User: The target is Holo, from unclassified Streptomyces.

Target sequence: MSRPVTQVKEWILRRHPDRSDIPADLDLIENRLIDSLAFAEFLFLLEELSGRSIDRDNLQVDDFRTLTSIEEKFLGVVAR

Starting antibody Fv, numbered sequentially along each chain (HC heavy, LC light): VH: QVQLQHSGGGLEQPGGSLRISCAASGFTLDDGDMSWVRQAPGKGLQWVSTILVIFNYIHYADSVRGRFTVSRDTSKNMVYLQMNSLRVEDTALYYCVKEDEDGDFWGQGTLVTVSS VL: DIQMTQSPATLSVSPGETVTLSCRASQSIDRLDAWYRHKAGQAPMILVSGASNLASGAPARFSGSGYGTEFTLTITSLQSEDFAVYYCLQTRESPYTFGQGTKVEVK

Here is the predicted structure of the unmutated complex.
Amino acid sequence: MSRPVTQVKEWILRRHPDRSDIPADLDLIENRLIDSLAFAEFLFLLEELSGRSIDRDNLQVDDFRTLTSIEEKFLGVVAR
Amino acid sequence: QVQLQHSGGGLEQPGGSLRISCAASGFTLDDGDMSWVRQAPGKGLQWVSTILVIFNYIHYADSVRGRFTVSRDTSKNMVYLQMNSLRVEDTALYYCVKEDEDGDFWGQGTLVTVSS
Amino acid sequence: DIQMTQSPATLSVSPGETVTLSCRASQSIDRLDAWYRHKAGQAPMILVSGASNLASGAPARFSGSGYGTEFTLTITSLQSEDFAVYYCLQTRESPYTFGQGTKVEVK
């Protein structure tokens, strides 16, 4: 079982088959690696990987800009 | 049907400001990405800026970042390009472009001339 | 930045010929490429999206192919309106970039 951030990277890469890798600091938004059609499914993926709900009313674009930002914001271990 | 109607344009001096606009009909602004593309006299096409549907995120070509600002008025279904600190090299025909699943749609363009 | 390099710069051909235009990306890009025809005095017209999808309203004589770094546009049986400048576009990474254009002119 791969790390959660690796599963996020692989999910994105499956939608972009001619890209072999995504650097951790590459801007995912400006480079259309996550678009509005896929965004709801992407949020469900993050909830599944983290085991917690994401507050859809308080989403900030900067949290989704890079794999690093996604890992820091959503994929850390949180006691609930 | 999608229509993109340009307005604004004209002559400005270097260092001046100008706002150009594009009125969309046949779609709302939140159902497709929109871009500004320009063509300087005798040159090819150059991307200027895009507003993405996702987060309404806006990004710019390096040559205009910090000087140009895209905005929209959803009640009027319009997108604007505010151009500040104009330079002679900003002289171009400016197109607004709506990206769509089946292709894209271009306005007819608005001429901006920057000269002293 | 991704540079798009078109070849040839100019192509002199006769009506009715079949031609192939090339566009090369400086690094691998996905299917978000577009091909445009730009006739003087008119807005650019999209011909092909996603490397190979004929755009709505584009004539059937246009076809695109390619993946990764190499892309082609083929025009079969070239018509009078096809004497124009052609551009490729990548939107895979910001900044979005056009190729420098290929001018197709009458021989």
């Amino acid at each position: 079982m791969s790390r959660p951030v690796t599963q996020v990277k692989e999910w994105i890469l499956r939608r972009h088959p001619d890209r072999s890798d995504i650097p951790a600091d590459l801007d995912l938004i400006e480079n259309r690696l996550i678009d509005s059609l896929a965004f709801a499914e992407f949020l469900f993926l993050l909830e599944e990987l983290s085991g917690r709900s994401i507050d859809r009313d308080n989403l900030q674009v900067d949290d989704f800009r890079t794999l690093t930002s996604i890992e820091e914001k959503f994929l850390g271990v949180v006691a609930r | 049907q999608v229509q993109l109607q340009h307005s604004g344009g004209g002559l400005e001096q270097p260092g001046g400001s100008l706002r150009i606009s594009c009125a969309a009909s046949g779609f709302t602004l939140d159902d497709g990405d929109m871009s500004w593309v320009r063509q300087a006299p005798g040159k090819g096409l150059q991307w200027v800026s895009t507003i993405l549907v996702i987060f309404n995120y806006i990004h710019y070509a390096d040559s205009v970042r910090g000087r140009f600002t895209v905005s929209r008025d959803t009640s009027k279904n319009m997108v604007y390009l505010q151009m500040n600190s104009l330079r002679v090299e900003d002289t171009a025909l400016y197109y607004c472009v709506k990206e769509d699943e089946d292709g894209d749609f271009w306005g007819q363009g608005t001429l901006v001339t920057v000269s002293s | 930045d991704i540079q798009m390099t078109q070849s040839p710069a100019t192509l002199s051909v006769s009506p009715g010929e079949t031609v192939t235009l090339s566009c090369r990306a400086s690094q691998s890009i996905d299917r978000l490429d577009a091909w445009y025809r730009h006739k003087a005095g008119q807005a650019p017209m999209i011909l092909v999206s996603g490397a190979s999808n004929l755009a709505s309203g584009a004539p059937a004589r246009f076809s695109g192919s390619g993946y990764g770094t190499e892309f082609t546009l083929t025009i079969t049986s070239l018509q009078s309106e096809d004497f124009a400048v052609y551009y490729c576009l990548q939107t895979r990474e910001s900044p979005y970039t056009f190729g420098q254009g290929t001018k197709v002119e009458v021989k």

Expert: All structures and binding effects discussed here are computed predictions rather than measurements.

User: HC T to E at position 50, LC S to T at 28 and LC L to V at 32: good idea or bad idea for predicted binding?

Expert: Bad idea; predicted binding drops. HC T50 only grazes target R32, LC S28 grazes target D18, and LC L32 has no steady contact. The variant has no reliable pose, so the cause is unclear.

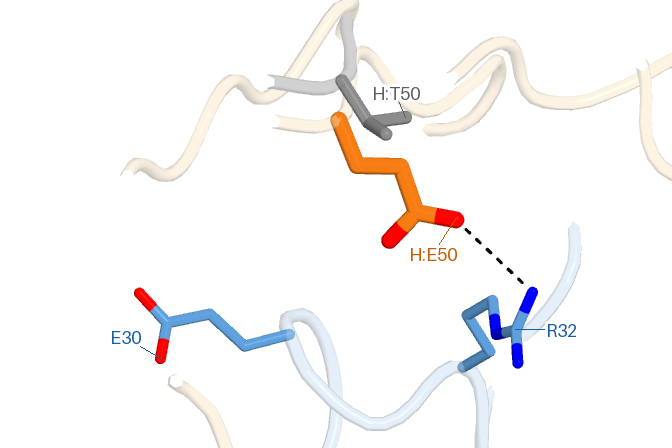
HC T to E at position 50 near target E30 and R32, with the old side chain gray, the new one orange and target residues blue. Only one of the repeated predictions is pictured each time, with dashes for its possible hydrogen bonds; the description keeps to bonds found in a majority of the models.

User: Does LC S to Y at position 28, with LC I to V at 29, weaken or strengthen the predicted association?

Expert: Neither, in the model. Both original residues brush target D18. The larger LC Y28 still only brushes it and LC V29 loses touch, so these positions seem peripheral. The starting design stays.

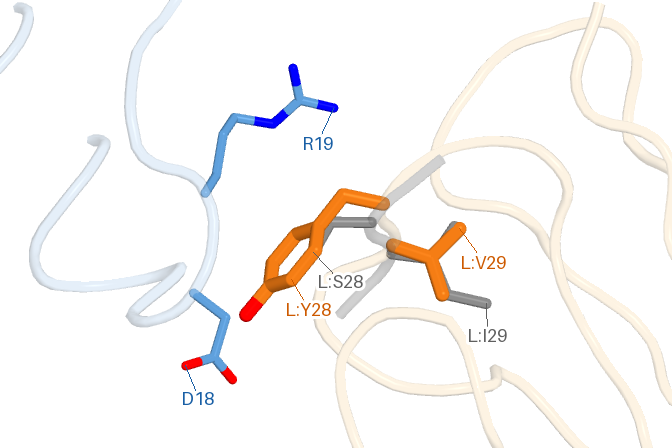
LC S to Y at position 28 and I to V at 29, with target D18 and R19.

User: Is HC L to F at position 52, with LC Y to F at 96, harmful or helpful to the complex?

Expert: Very harmful, by prediction. HC L52 rests against target I29, while LC Y96 hydrogen-bonds to target R32 and the E30 backbone. No dependable pose emerges. Either the extra bulk at HC 52 or the missing hydroxyl at LC 96 could be responsible.

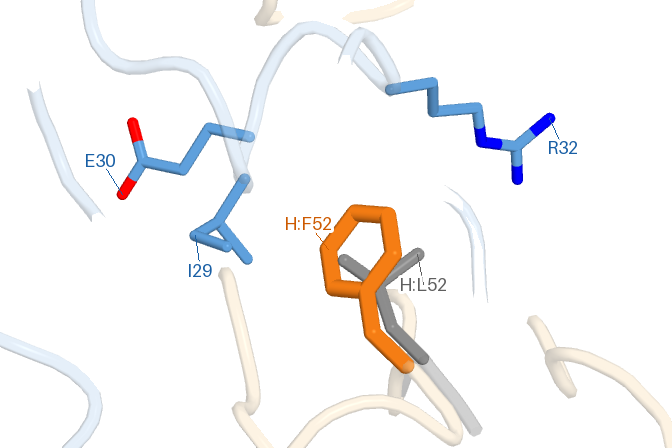
HC L to F at position 52, with target I29, E30 and R32.

User: What is the expected binding outcome of LC D to H at position 30?

Expert: Probably much diminished binding. LC D30, in CDR-L1, lies against target D18 and makes a backbone hydrogen bond with it. Histidine removes a like-charge pairing, yet the pose becomes uncertain. Perhaps this loop needs a compact side chain here.

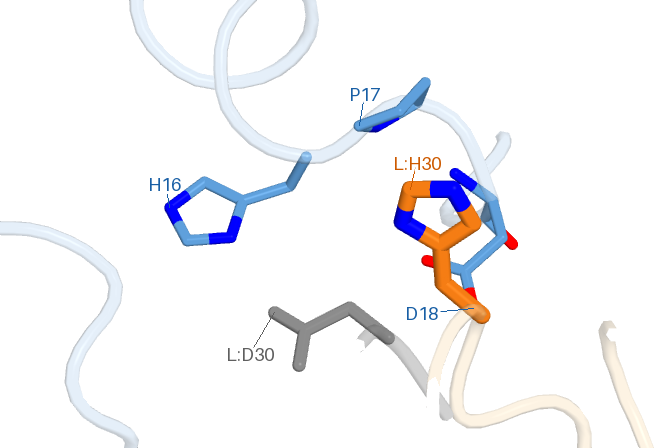
LC D to H at position 30, laid onto the earlier design's pose, with target H16, P17 and D18.

User: HC I to G at position 54, HC Y to F at 57 and LC S to E at 94: good idea or bad idea?

Expert: Bad idea; predicted binding falls sharply. HC I54 nestles among target I29, I34, D35, S36 and F39. HC Y57 hydrogen-bonds to target E30 and R65, and LC S94 makes a backbone hydrogen bond with target N31. The replacements remove a hydrophobic side chain and a hydroxyl and add a charge near target E30. Any of these might explain why no clear pose forms.

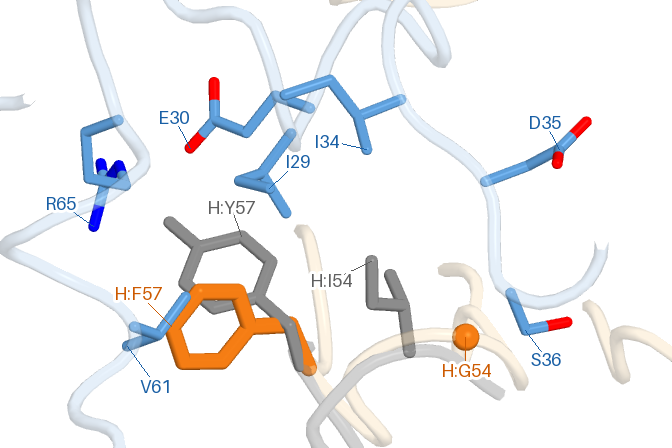
HC Y to F at position 57 and I to G at 54, laid onto the earlier design's pose, with target I29, E30, I34, D35, S36, V61 and R65.

User: Does HC I to L at position 54, with LC L to A at 32, weaken or strengthen the association?

Expert: It greatly strengthens the predicted association, giving the best design so far. HC L54 keeps target I34, S36 and F39 but leaves I29 and D35, while LC A32 now skims target D18. Elsewhere, HC T50 gains a hydrogen bond to target R32, HC L52 settles against that arginine, and LC D30 bonds to target S20. LC R92 loses its salt bridge to target D18, and LC Y96 its packing against target R32. The interface seems to reseat, though neither replacement can be credited alone.

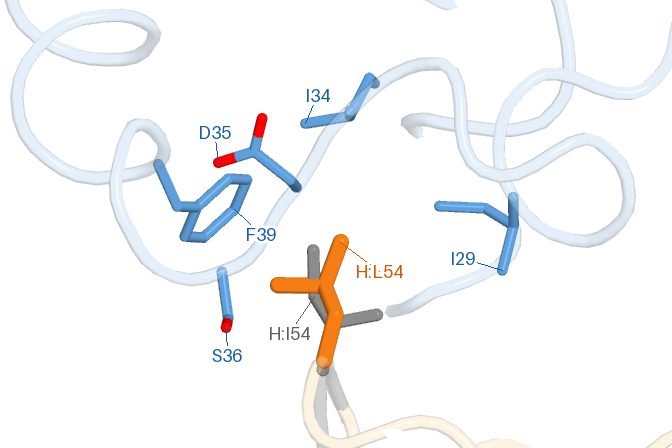
HC I to L at position 54, with target I29, I34, D35, S36 and F39.

User: Is HC L to H at position 54, with HC F to L at 55, harmful or helpful?

Expert: Predicted to be very harmful compared with the best design so far. These CDR-H2 neighbors cover a largely hydrophobic patch, with HC F55 touching target F39, L59, Q60, V61 and F64. The variant cannot be placed confidently. A polar histidine and a smaller leucine plausibly cover the patch less well, but their effects are not separated.

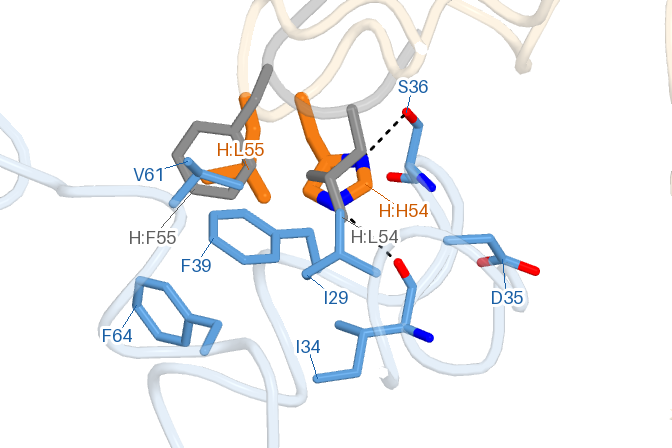
HC L to H at position 54 and F to L at 55, with target I29, I34, D35, S36, F39, V61 and F64.

User: What is the expected binding outcome of HC H to G at position 59?

Expert: Probably unchanged binding, so it is not kept. Glycine gives up the histidine's contact with target E30, and HC Y57 loses its hydrogen bond there. Possibly in compensation, HC F55 reaches target I29, and LC Y96 packs against and bonds to target R32.

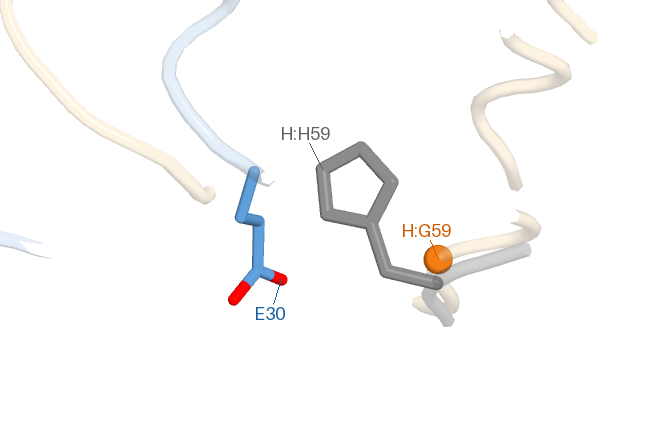
HC H to G at position 59, with target E30.

User: LC R to F at position 92: good idea or bad idea?

Expert: Good idea; predicted affinity rises, and this becomes the best design so far. LC R92, in CDR-L3, puts a positive charge beside target R19. Phenylalanine preserves the packing and backbone hydrogen bond with R19, so relief of repulsion is the likely benefit, although LC D30 loses some packing against target S20.

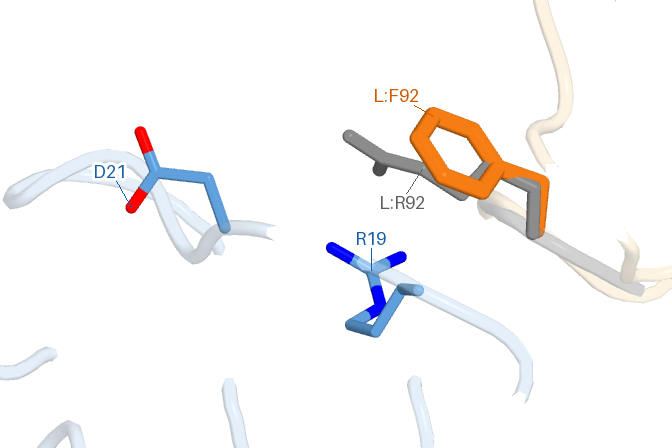
LC R to F at position 92, with target R19 and D21.

User: Do HC G to V at position 32, I to S at 58 and D to S at 102 together weaken or strengthen the association?

Expert: They strengthen it in the model, and all three are carried forward. None touches the target steadily before or after. HC L54 gains contact with target D35, hinting at a shift in the loops, but the contacts do not really explain the gain.

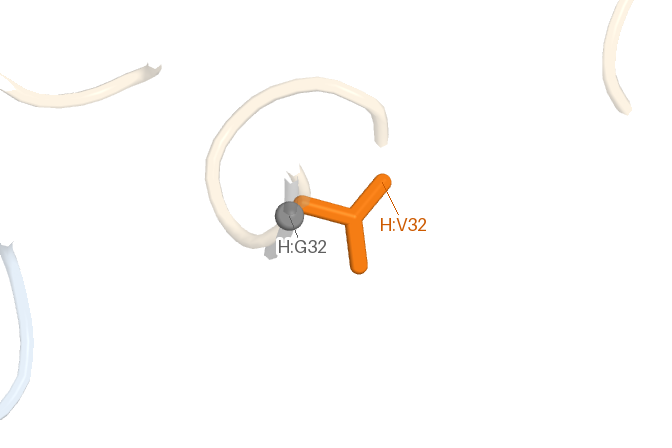
HC G to V at position 32, with no target residue close enough to draw.

User: Is LC D to E at position 30, with LC A to I at 32, harmful or helpful?

Expert: Very harmful, the predictions say. The longer LC E30 keeps the hydrogen bonds to target S20 and adds contacts with D18 and the R19 backbone, while LC I32 loses touch with D18. However, hydrogen bonds vanish between HC T50 and target R32, LC R31 and target D18, and LC Y96 and target N31. Enlarging either residue may unseat the wider interface.

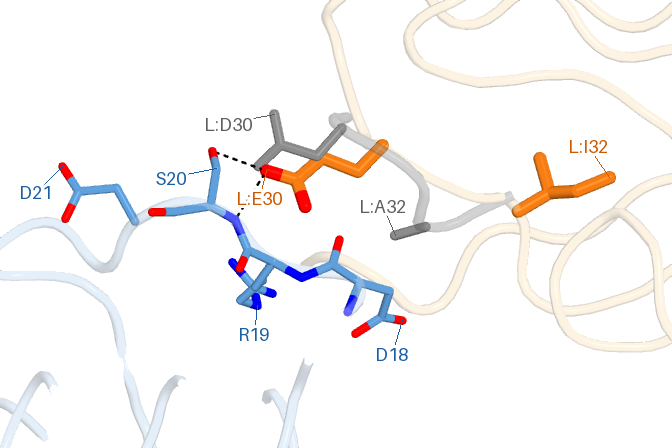
LC D to E at position 30 and A to I at 32, with target D18, R19, S20 and D21.

User: What is the expected binding outcome of LC A to F at position 32, with LC S to N at 94?

Expert: Probably diminished binding. LC F32 presses on target D18 and R19, where alanine hardly reached. LC N94 adds hydrogen bonds to target N31 and the E30 backbone, and HC D33 gains a salt bridge with target R32. But the same HC T50 and LC R31 bonds disappear as in the previous step, along with LC D30's packing on target R19. The new contacts apparently do not repay those losses.

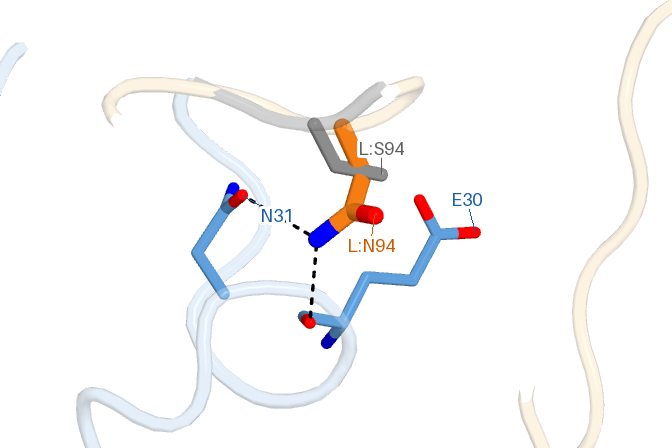
LC S to N at position 94, with target E30 and N31.

User: LC D to V at position 33: good idea or bad idea?

Expert: Neither, really. Predicted binding holds steady, and the aspartate stays. Neither side chain has a stable target contact, which probably explains why losing the charge matters little.

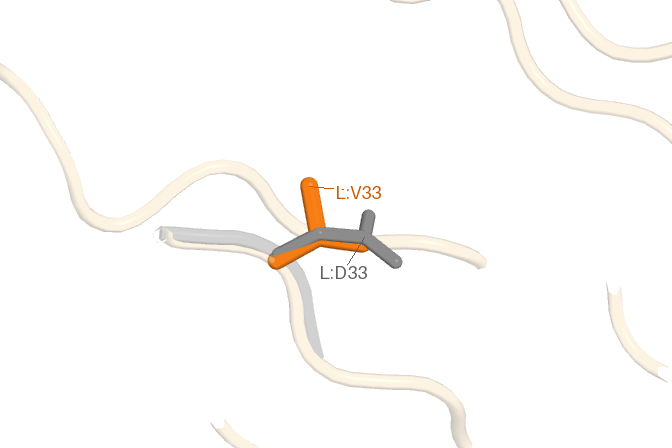
LC D to V at position 33, with no target residue close enough to draw.

User: Does HC L to V at position 29 weaken or strengthen the association?

Expert: It is predicted to do neither, and is not kept. This CDR-H1 position makes no lasting target contact with either hydrophobic side chain.

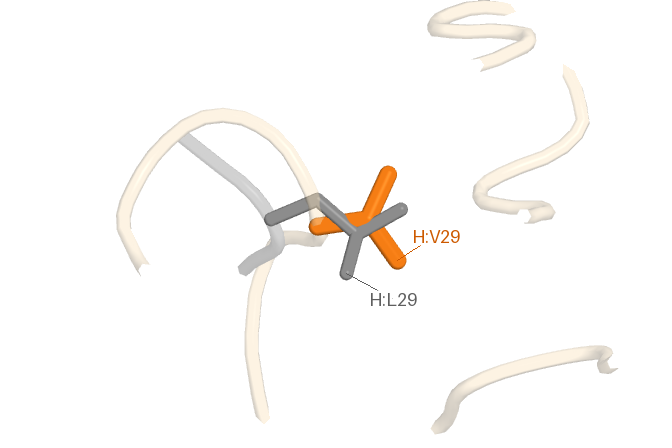
HC L to V at position 29, with no target residue close enough to draw.

User: Is LC T to S at position 91 harmful or helpful?

Expert: Neither; roughly neutral in the model, so threonine remains. LC T91 hydrogen-bonds to target R32 in the starting design, but has no steady contact in the best design so far. Serine makes none either.

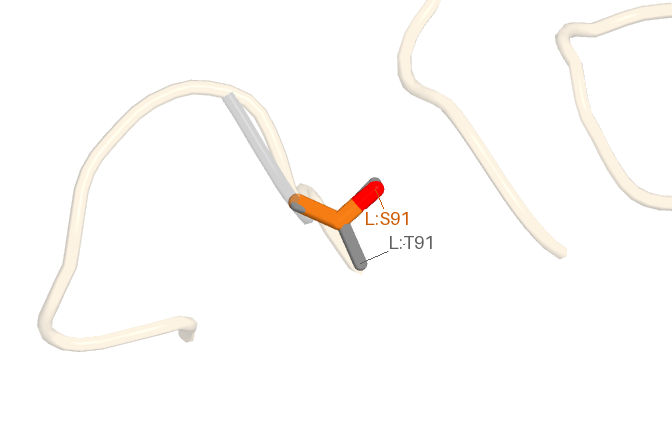
LC T to S at position 91, with no target residue close enough to draw.

User: Which design is best overall, and what does this target want?

Expert: The best carries HC V32, L54, S58 and S102 with LC A32 and F92. It is predicted to bind far better than the start, with a confidently modelled interface.

Its sequence: VH: QVQLQHSGGGLEQPGGSLRISCAASGFTLDDVDMSWVRQAPGKGLQWVSTILVLFNYSHYADSVRGRFTVSRDTSKNMVYLQMNSLRVEDTALYYCVKEDESGDFWGQGTLVTVSS VL: DIQMTQSPATLSVSPGETVTLSCRASQSIDRADAWYRHKAGQAPMILVSGASNLASGAPARFSGSGYGTEFTLTITSLQSEDFAVYYCLQTFESPYTFGQGTKVEVK

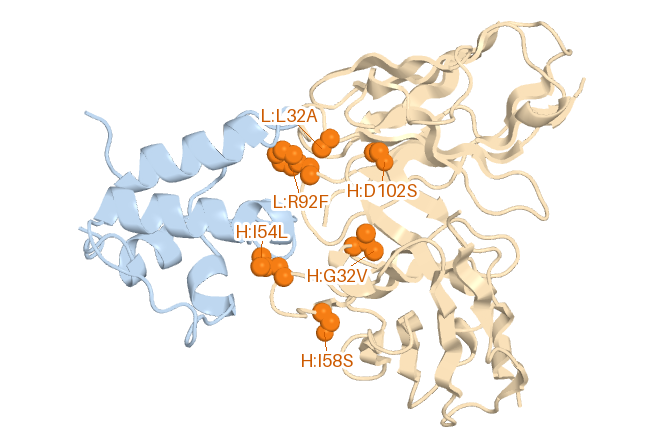
The final complex, with the target pale blue, the binder pale orange and side chains that differ from the start as orange spheres.

The predictions favor hydrophobic HC L52, V53, L54 and F55 over the patch around target I29, I34, F39, V61 and F64, with HC Y57 hydrogen-bonding to target E30 and R65. Target R32 is met by the HC T50 hydroxyl and the HC E99 carboxylate, and target N31 by hydrogen bonds from LC S94 and Y96. Along target D18 to S20, they favor a short aspartate at LC 30, the backbone bond from LC R31, and an uncharged aromatic at LC 92.

They disfavor a positive charge beside target R19 and larger residues at LC 30. Bulk at LC 32 and smaller or more polar residues at HC 54 and 55 also look risky, though these appear only in combined replacements. Extra local contacts are not expected to help when they cost hydrogen bonds elsewhere.